Mutations in an antibody Fv modelled against a Variovorax response regulator

The target was the response regulator of citrate/malate metabolism from an unclassified Variovorax, possibly a single domain of it.

Target sequence: MPLITFVAEDSEIVLDALIQALERLVQARVIGTATTAADSIAWLVANAEEWDLAVIDLYLNQGTGLEILTAVAERLPWQRVAILAIDPADPVRETCLSLGANAVFDKSTQLESFIEFCGRAGKSASTL

Starting Fv, numbered sequentially along each chain: VH: QVQLVESGGGLIQPGGSLRLSCAASGFTFSKYLMSWVRQAPGKGLEWVSVITDKDITRYADSVKGRFTISRDNSKNTLYLQMNSLRAEDTAVYYCARTMSPSGYFDYWGQGTLVTVSS VL: QSALTQPPSASGSPGQSVTISCTGTSSDFGEDEYVSWYQQHPGKAPKLMIYEDSKRPSGVPDRFSGSKSGNTASLTVSGLQAEDEADYYCSSASFSLRAFVFGGGTKLTVL

In silico complex, binder last:
Amino acid sequence: MPLITFVAEDSEIVLDALIQALERLVQARVIGTATTAADSIAWLVANAEEWDLAVIDLYLNQGTGLEILTAVAERLPWQRVAILAIDPADPVRETCLSLGANAVFDKSTQLESFIEFCGRAGKSASTL
Amino acid sequence: QVQLVESGGGLIQPGGSLRLSCAASGFTFSKYLMSWVRQAPGKGLEWVSVITDKDITRYADSVKGRFTISRDNSKNTLYLQMNSLRAEDTAVYYCARTMSPSGYFDYWGQGTLVTVSS
Amino acid sequence: QSALTQPPSASGSPGQSVTISCTGTSSDFGEDEYVSWYQQHPGKAPKLMIYEDSKRPSGVPDRFSGSKSGNTASLTVSGLQAEDEADYYCSSASFSLRAFVFGGGTKLTVL
């Protein structure tokens, strides 16, 4: 089974690059996207039985990834949430982790680490 | 103080059914994930099933299709309906509060014994 | 057959330290899964000793410590006491299995 993935990202260019990387390098299937925190929460809650991975840009034009994290804090423990941010300082990382993120990555410098993290999650998709 | 009290165990023949209950107190039951974990006599711990605060359920492969987890938040009670019981289902069944998202069991009941024997 | 492998037994003398290992396969346990540890005395329910690899719940003595490196988690009991004689289980929520898994358990004997 492919890694069923949701992406919250408000930049069309960044979103397309993330989908391409996830589907080609991780063999994920991106089945949902949103550009706002509210739309992200609505999708993730409505699809709570389906998604394996949520990839969330911390800063969106409308709302933040912290709101999304709070809304999905109580989930099945094998549902993973990764936060992407530009230059996340240690207090920001600590806040995201305390709200239930599985990992935090710098969008500009840590994309390889992000892909490796997603590849480890992708092992659950190979059991079919 | 968190308390979990299981009941409904007993002796049953193979192919029979039992319903286990777990009465919860000392916390806001509706906000937590809850699990059943079993232990065959002299053996290790085996996770059986989990139910989320939103009634999403998952099962171990060994019980899928035979067991049904459910909850009644108005009664602070977790249930396990066990059908088509087999000798290998013989175990002490524990109710456990399940912490998310990291996945651990912070409070356990004392268990109820289910014996499946001819 | 367990996705998490523990030694079946461990022992130590009072006051010494004992370490119990918990090792997963690369497909069922990795650096991203959290490990928790449970103590079980005969006839009793399990009790949480360590969660999220290394955190202790309130009321657990600090002589119990946990760590994880790669696909191996460790529970260390220092200053070993007679009441530490029990069975110890590791557990994880496996991403690949979409299930909670337990190790087979380790019987700790205090000599």
């Amino acid at each position: 089974m492919p890694l069923i993935t949701f992406v919250a990202e408000d930049s069309e260019i960044v979103l397309d690059a993330l989908i391409q990387a996830l589907e080609r390098l991780v063999q994920a299937r991106v089945i949902g996207t949103a550009t706002t925190a509210a739309d992200s929460i609505a999708w993730l809650v409505a699809n709570a039985e389906e998604w394996d991975l949520a990839v969330i840009d911390l800063y969106l034009n409308q709302g933040t990834g912290l709101e999304i994290l709070t809304a999905v804090a109580e989930r099945l423990p094998w549902q993973r949430v990764a936060i992407l941010a530009i230059d996340p300082a240690d207090p920001v990382r600590e806040t995201c982790l305390s709200l239930g993120a599985n990992a935090v990555f710098d969008k500009s410098t840590q994309l390889e680490s992000f892909i490796e993290f997603c590849g480890r999650a992708g092992k659950s998709a190979s059991t079919l | 103080q968190v308390q979990l009290v299981e009941s409904g165990g007993g002796l049953i023949q193979p192919g029979g059914s039992l319903r286990l209950s777990c009465a919860a107190s000392g916390f806001t039951f509706s906000k937590y994930l809850m699990s059943w974990v079993r232990q065959a006599p002299g053996k290790g711990l085996e996770w059986v099933s989990v139910i989320t605060d939103k009634d999403i359920t998952r099962y171990a492969d060994s019980v899928k299709g035979r067991f049904t987890i459910s909850r009644d938040n108005s009664k602070n009670t977790l249930y396990l309906q066990m059908n088509s019981l087999r000798a290998e289902d013989t175990a002490v069944y524990y109710c456990a509060r399940t912490m998310s998202p990291s996945g651990y069991f912070d409070y356990w009941g004392q268990g109820t014994l289910v014996t499946v024997s001819s | 057959q367990s996705a998490l492998t523990q030694p079946p037994s461990a022992s130590g003398s009072p006051g010494q330290s004992v370490t119990i290992s918990c090792t997963g396969t690369s497909s069922d346990f990795g650096e991203d899964e959290y490990v928790s540890w449970y103590q079980q005395h005969p006839g009793k329910a399990p009790k949480l000793m360590i969660y999220e690899d290394s955190k202790r719940p309130s009321g657990v003595p600090d002589r119990f410590s946990g760590s994880k490196s790669g696909n191996t988690a460790s529970l260390t009991v220092s200053g070993l006491q007679a009441e530490d004689e029990a069975d110890y289980y590791c557990s994880s929520a496996s991403f690949s299995l979409r299930a909670f898994v337990f190790g087979g358990g380790t019987k700790l004997t205090v000599l």

All structures and effects came from computational prediction, and none was confirmed by experiment.

Trial 1 applied VL D32N to the starting design, the initial reference, and probably impaired predicted binding. In CDR-L1, VL Asp32 had formed salt bridges with the target's Arg80 and Arg120. The neutral amide kept only the packing on target Phe117, and neighbouring VL Glu31 also lost its salt bridge to Arg120. This basic patch appeared to need a negative charge opposite it.

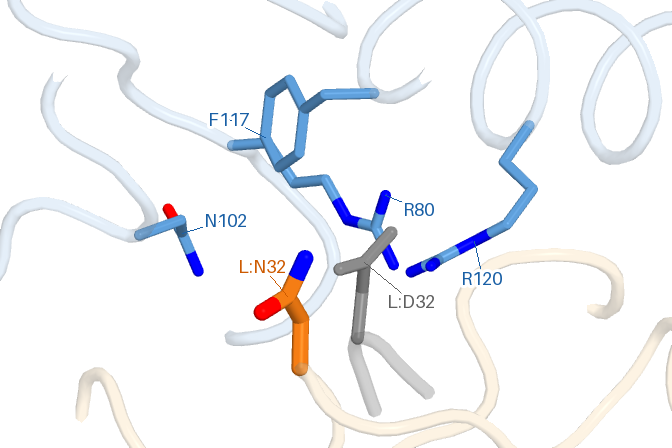
VL D32N near target Arg80, Phe117 and Arg120, with the old side chain gray, the new one orange and target residues blue. Each close-up shows one of several predicted models, with close polar atoms joined by dashes; the discussion ignores those that don't recur across predictions.

In trial 2, swapping in VH L33A and VL D32N left a much weaker predicted binder, with no reliable binding pose. Since D32N alone had preserved a pose, the added truncation in CDR-H1 was implicated. VH Leu33 had only grazed target Glu74, Arg75 and Pro77, so its contacts offered little explanation.

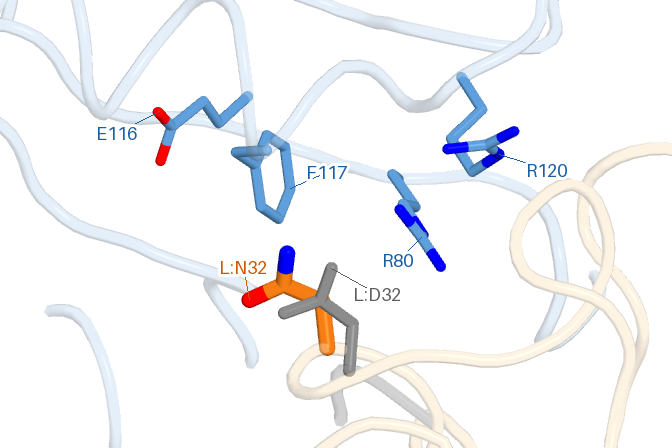
VL D32N with target Arg80, Phe117 and Arg120.

With VH I56V and VH T98V introduced in trial 3, predicted affinity rose. In CDR-H2, the smaller VH Val56 retained the packing on target Ala48 and Glu49, while VH position 98 in CDR-H3 made no stable contact before or after. Elsewhere, VH Leu33 settled against target Glu74, and VH Lys54 gained packing on target Val45 and a hydrogen bond to the Glu74 backbone. The benefit may have been indirect and could not be assigned to either mutation. Both entered the reference.

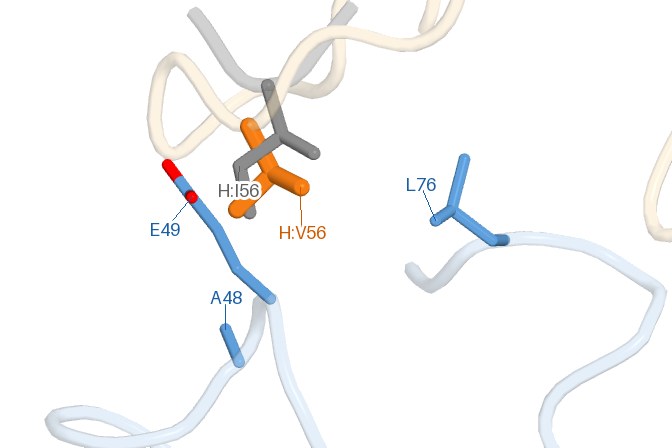
VH I56V with target Ala48, Glu49 and Leu76.

VH D53N, in trial 4, probably left predicted binding unchanged. VH Asp53 in CDR-H2 had scarcely reached target Glu74, whereas the uncharged asparagine packed against it. VH Val56 also reached target Leu76, but VH Lys54 lost its hydrogen bond, perhaps cancelling these gains. The reference was retained.

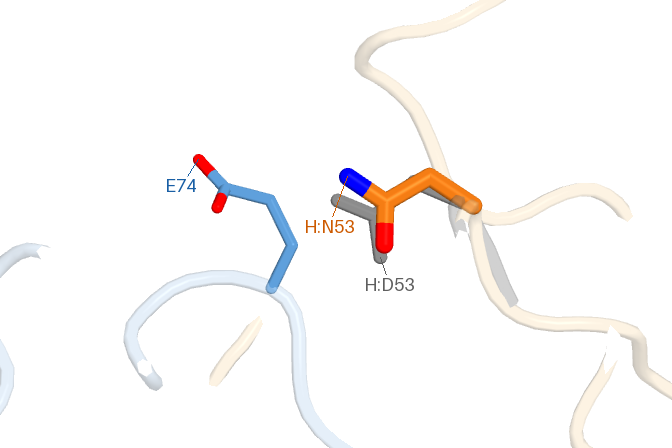
VH D53N with target Glu74.

Exchanging two CDR-L3 residues in trial 5, VL F95K and VL R98V, gave a much weaker predicted binder. VL Phe95 had packed on target Trp78 and Arg80; lysine lost Trp78 and brought its positive charge close to target Arg120. Valine gave up the salt bridge from VL Arg98 to target Asp52, along with more Trp78 packing, and the pose shifted. Either mutation could have been responsible.

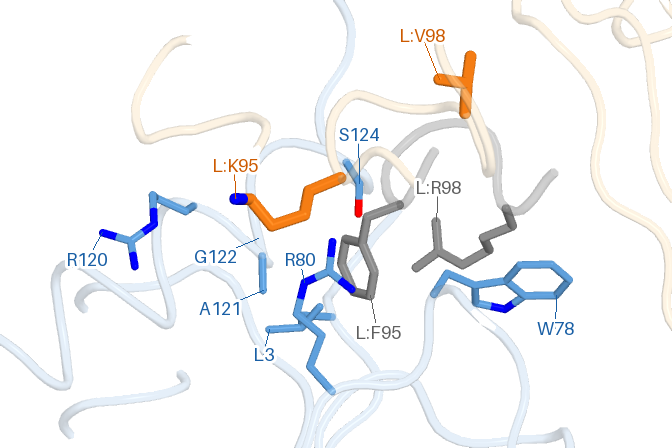
VL F95K and VL R98V with target Trp78, Arg80, Arg120 and Ser124.

Predicted affinity fell when trial 6 introduced VH R58F and VL F95Y. In CDR-H2, phenylalanine kept the packing of VH Arg58 on target Leu76 and Trp78 but lost its hydrogen bond to the target's Glu49 backbone. VL Tyr95 added a hydrogen bond to the target's Pro77 backbone, while VH Thr52 and VH Lys54 lost contacts. The two mutations' effects could not be separated here.

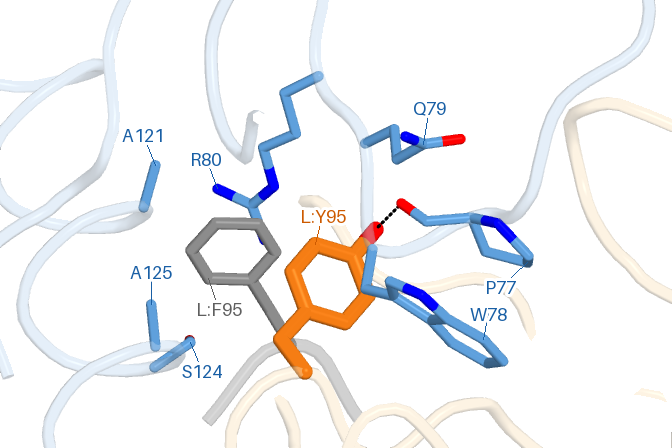
VL F95Y with target Pro77, Trp78, Arg80 and Ser124.

Trial 7 made VH R58S, a probable improvement in predicted binding. Serine also gave up the hydrogen bond to target Glu49 and packed only on Trp78, but VH Val50 now reached Trp78 and VH Val56 reached target Leu76. A small side chain apparently let its neighbours close on these hydrophobic residues, and the hydrogen bond proved dispensable. This design became the reference.

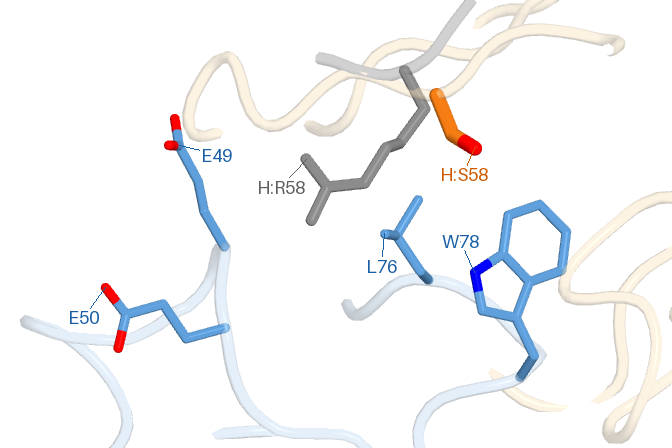
VH R58S with target Glu49, Leu76 and Trp78.

Substituting VL F100G in trial 8 left a much weaker predicted binder. The ring of VL Phe100 in CDR-L3 had rested on target Pro77 and Trp78. Glycine barely reached Trp78, and VL Phe95 lost that residue too. New VH contacts did not compensate, suggesting that the ring was central to holding this target loop.

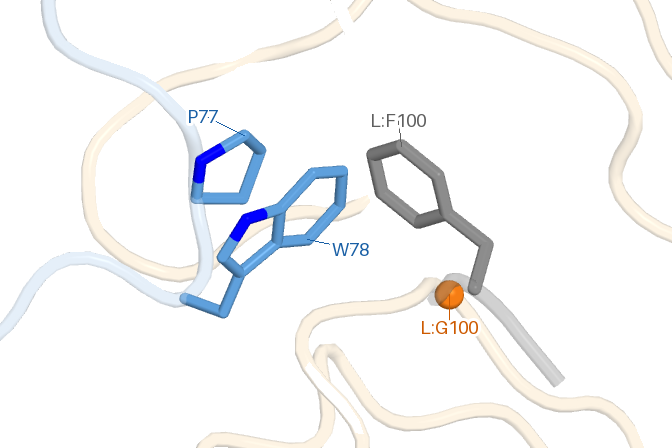
VL F100G with target Pro77 and Trp78.

With VL R98M and VL A99D in trial 9, predicted affinity dropped sharply and no dependable pose emerged. VL Arg98 had paired with target Asp52 and packed on Met1 and Trp78, whereas VL Ala99 had only brushed Trp78. Methionine could not form the salt bridge, and aspartate may have been unwelcome near the indole ring. As in trial 5, the arginine was not changed alone.

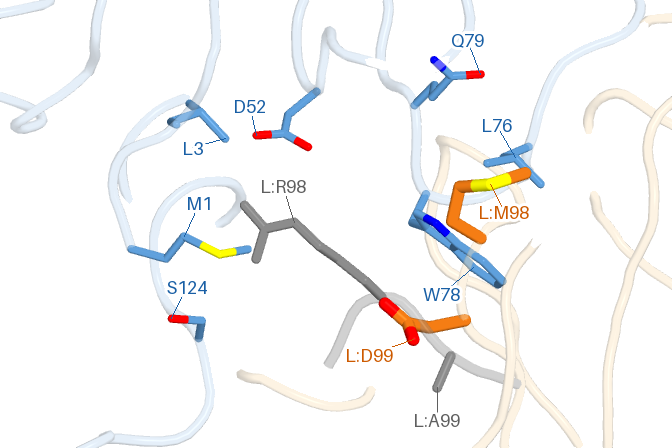
VL R98M and VL A99D, overlaid on the reference pose, with target Met1, Asp52 and Trp78.

Trial 10 combined VH V56E and VL F95M, a probable large impairment of predicted binding. VH Glu56 lost the valine's contact with target Leu76 and placed an acid beside target Glu49. VL Met95 kept target Trp78 and Arg80 and added Asp52 and Ala121, but lacked an aromatic ring. Charge repulsion and poorer ring packing were both plausible causes.

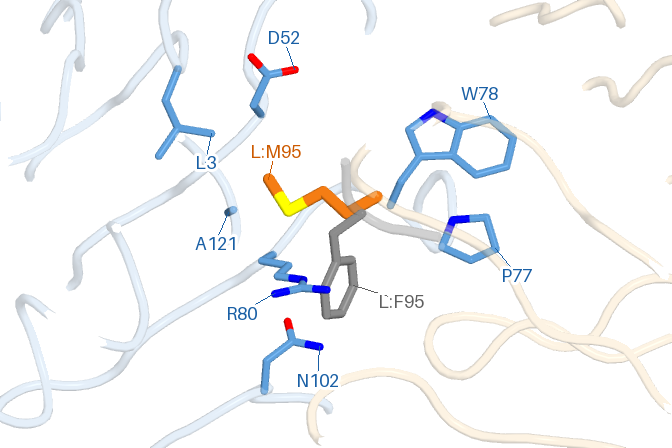
VL F95M with target Asp52, Trp78, Arg80 and Ala121.

Swapping in VH S100L and VL A99R in trial 11 produced a much weaker predicted binder. VH Ser100 in CDR-H3 had hydrogen-bonded to the backbone of target Ala73 and Arg75, which leucine traded for packing on Glu74 and Pro77. Adjacent VH Pro101 also lost Arg75. VL Arg99, like alanine, hardly met target Trp78, so the missing hydroxyl was the more visible, though unproven, cause.

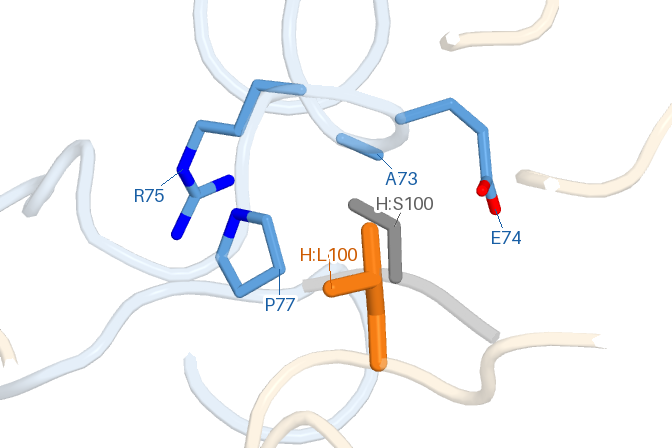
VH S100L with target Ala73, Glu74, Arg75 and Pro77.

When trial 12 introduced VH D53H and VL F95Q, predicted affinity declined. VH His53 packed on target Glu74, as asparagine had done without effect. VL Gln95 kept the packing on target Trp78 and Arg80 and added hydrogen bonds to the Asp52 and Trp78 backbone, but VH Val50 lost Trp78. Polar bonds may have been a poor substitute for the ring, although neither mutation was isolated.

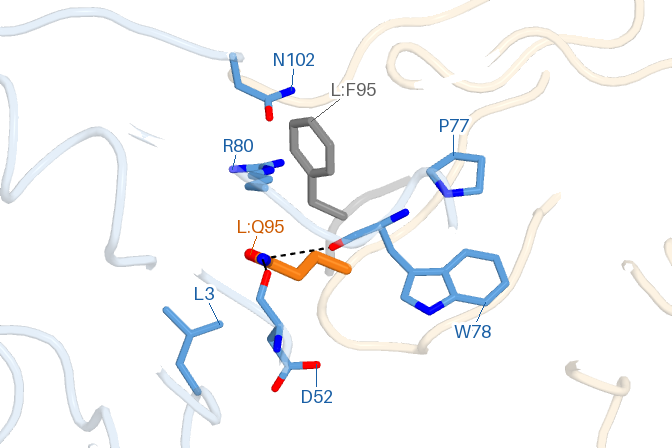
VL F95Q with target Asp52, Trp78 and Arg80.

VH G103S with VL F95K, in trial 13, probably impaired predicted binding severely. VH Ser103 in CDR-H3 packed on target Pro77, which glycine had only skimmed, while VH Ser100 lost both backbone hydrogen bonds. VL Lys95 kept target Trp78 and Arg80 but again set a positive charge against arginine. A disturbed CDR-H3, that charge, or both could have explained the loss.

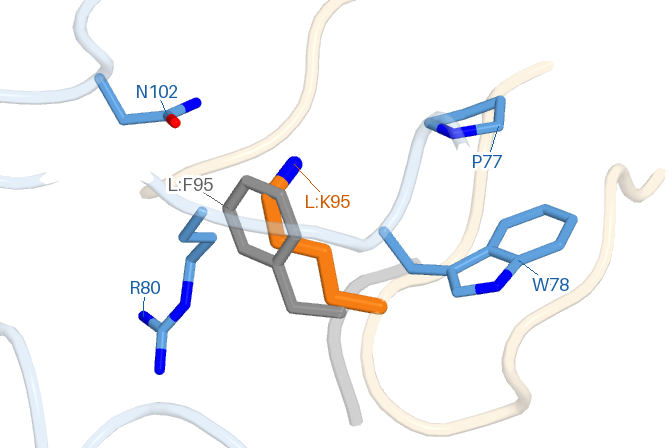
VL F95K with target Pro77, Trp78 and Arg80.

In trial 14, VL S96Y left a weaker predicted binder. VL Ser96 in CDR-L3 had touched target Ser124, and tyrosine extended this to Ala125 and Leu128. VL Glu33 also gained a salt bridge to target Arg80. These additions did not explain the decline, although packing on the end of the target chain may have been worth little.

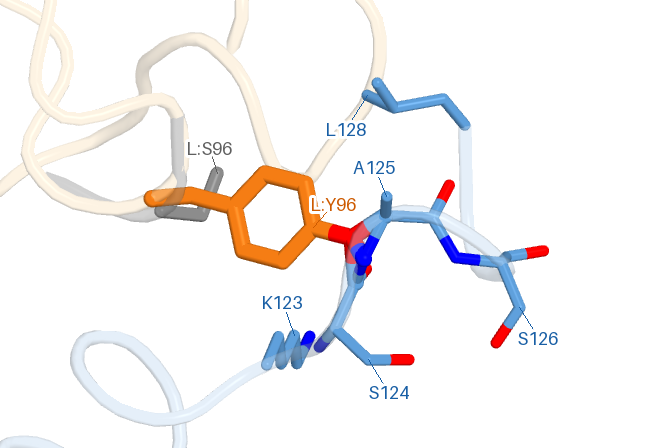
VL S96Y with target Ser124, Ala125 and Leu128.

With VH V56Y and VL F100L in trial 15, predicted affinity fell steeply. VH Tyr56 gained a hydrogen bond to the target's Val45 backbone but lost Leu76. VL Leu100 still met target Pro77 and Trp78, without an aromatic face, and VL Glu31 lost its salt bridge to target Arg120. The result was consistent with a preference for valine and phenylalanine at these sites, without showing which mattered more.

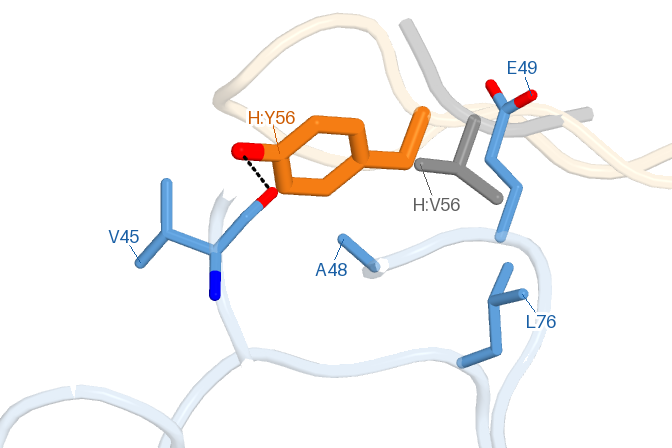
VH V56Y with target Val45, Ala48, Glu49 and Leu76.

Trial 16 made VL F95Y alone, a probable improvement in predicted binding that became the reference. Tyrosine preserved the ring packing on target Trp78 and Arg80 and added Ala121, apparently outweighing the loss of the VH Ser100 bond to target Ala73 and the VL Ser96 contact with target Ser124. This pointed to VH R58F as the liability in trial 6, although the tyrosine's contacts had differed there.

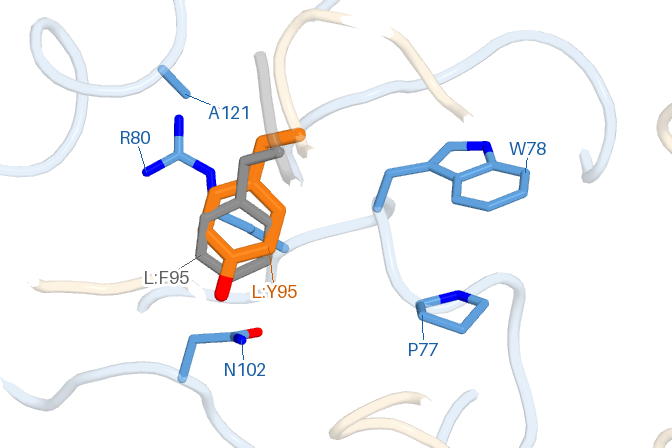
VL F95Y with target Trp78, Arg80 and Ala121.

The best design carried VH I56V, VH R58S, VH T98V and VL F95Y. It was predicted to bind far better than the starting Fv, through a confidently modelled interface.

Final Fv: VH: QVQLVESGGGLIQPGGSLRLSCAASGFTFSKYLMSWVRQAPGKGLEWVSVITDKDVTSYADSVKGRFTISRDNSKNTLYLQMNSLRAEDTAVYYCARVMSPSGYFDYWGQGTLVTVSS VL: QSALTQPPSASGSPGQSVTISCTGTSSDFGEDEYVSWYQQHPGKAPKLMIYEDSKRPSGVPDRFSGSKSGNTASLTVSGLQAEDEADYYCSSASYSLRAFVFGGGTKLTVL

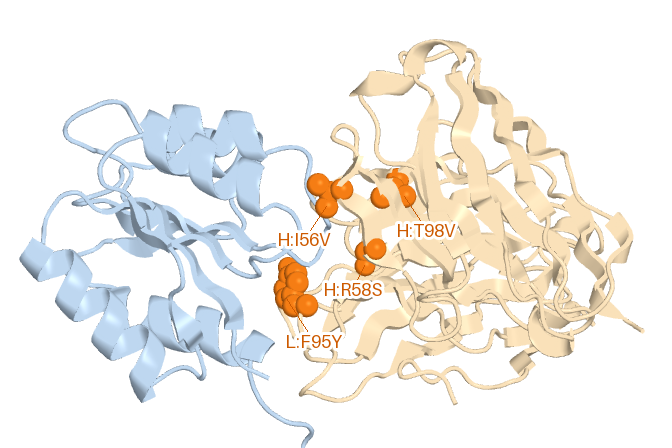
The final complex, with the target pale blue, the binder pale orange and side chains differing from the start as orange spheres.

Overall, the predictions favored a binder that enclosed the target loop of Leu76, Pro77 and Trp78, using phenylalanine at VL 100, tyrosine at VL 95 and a small residue at VH 58. They also favored complementary charge, with VL Glu31 and VL Asp32 facing target Arg120. Evidence from paired mutations further supported VL Arg98 opposite target Asp52, the VH Ser100 hydroxyl on the target's Arg75 backbone, compact hydrophobic valine at VH 56 and leucine at VH 33.

The clearest changes to avoid were truncating VL Phe100, neutralizing VL Asp32 and placing a bulky ring at VL 96. Every design with a nonaromatic residue at VL 95 also fared worse, always alongside a second mutation. Extra contacts or hydrogen bonds alone did not reliably raise predicted affinity.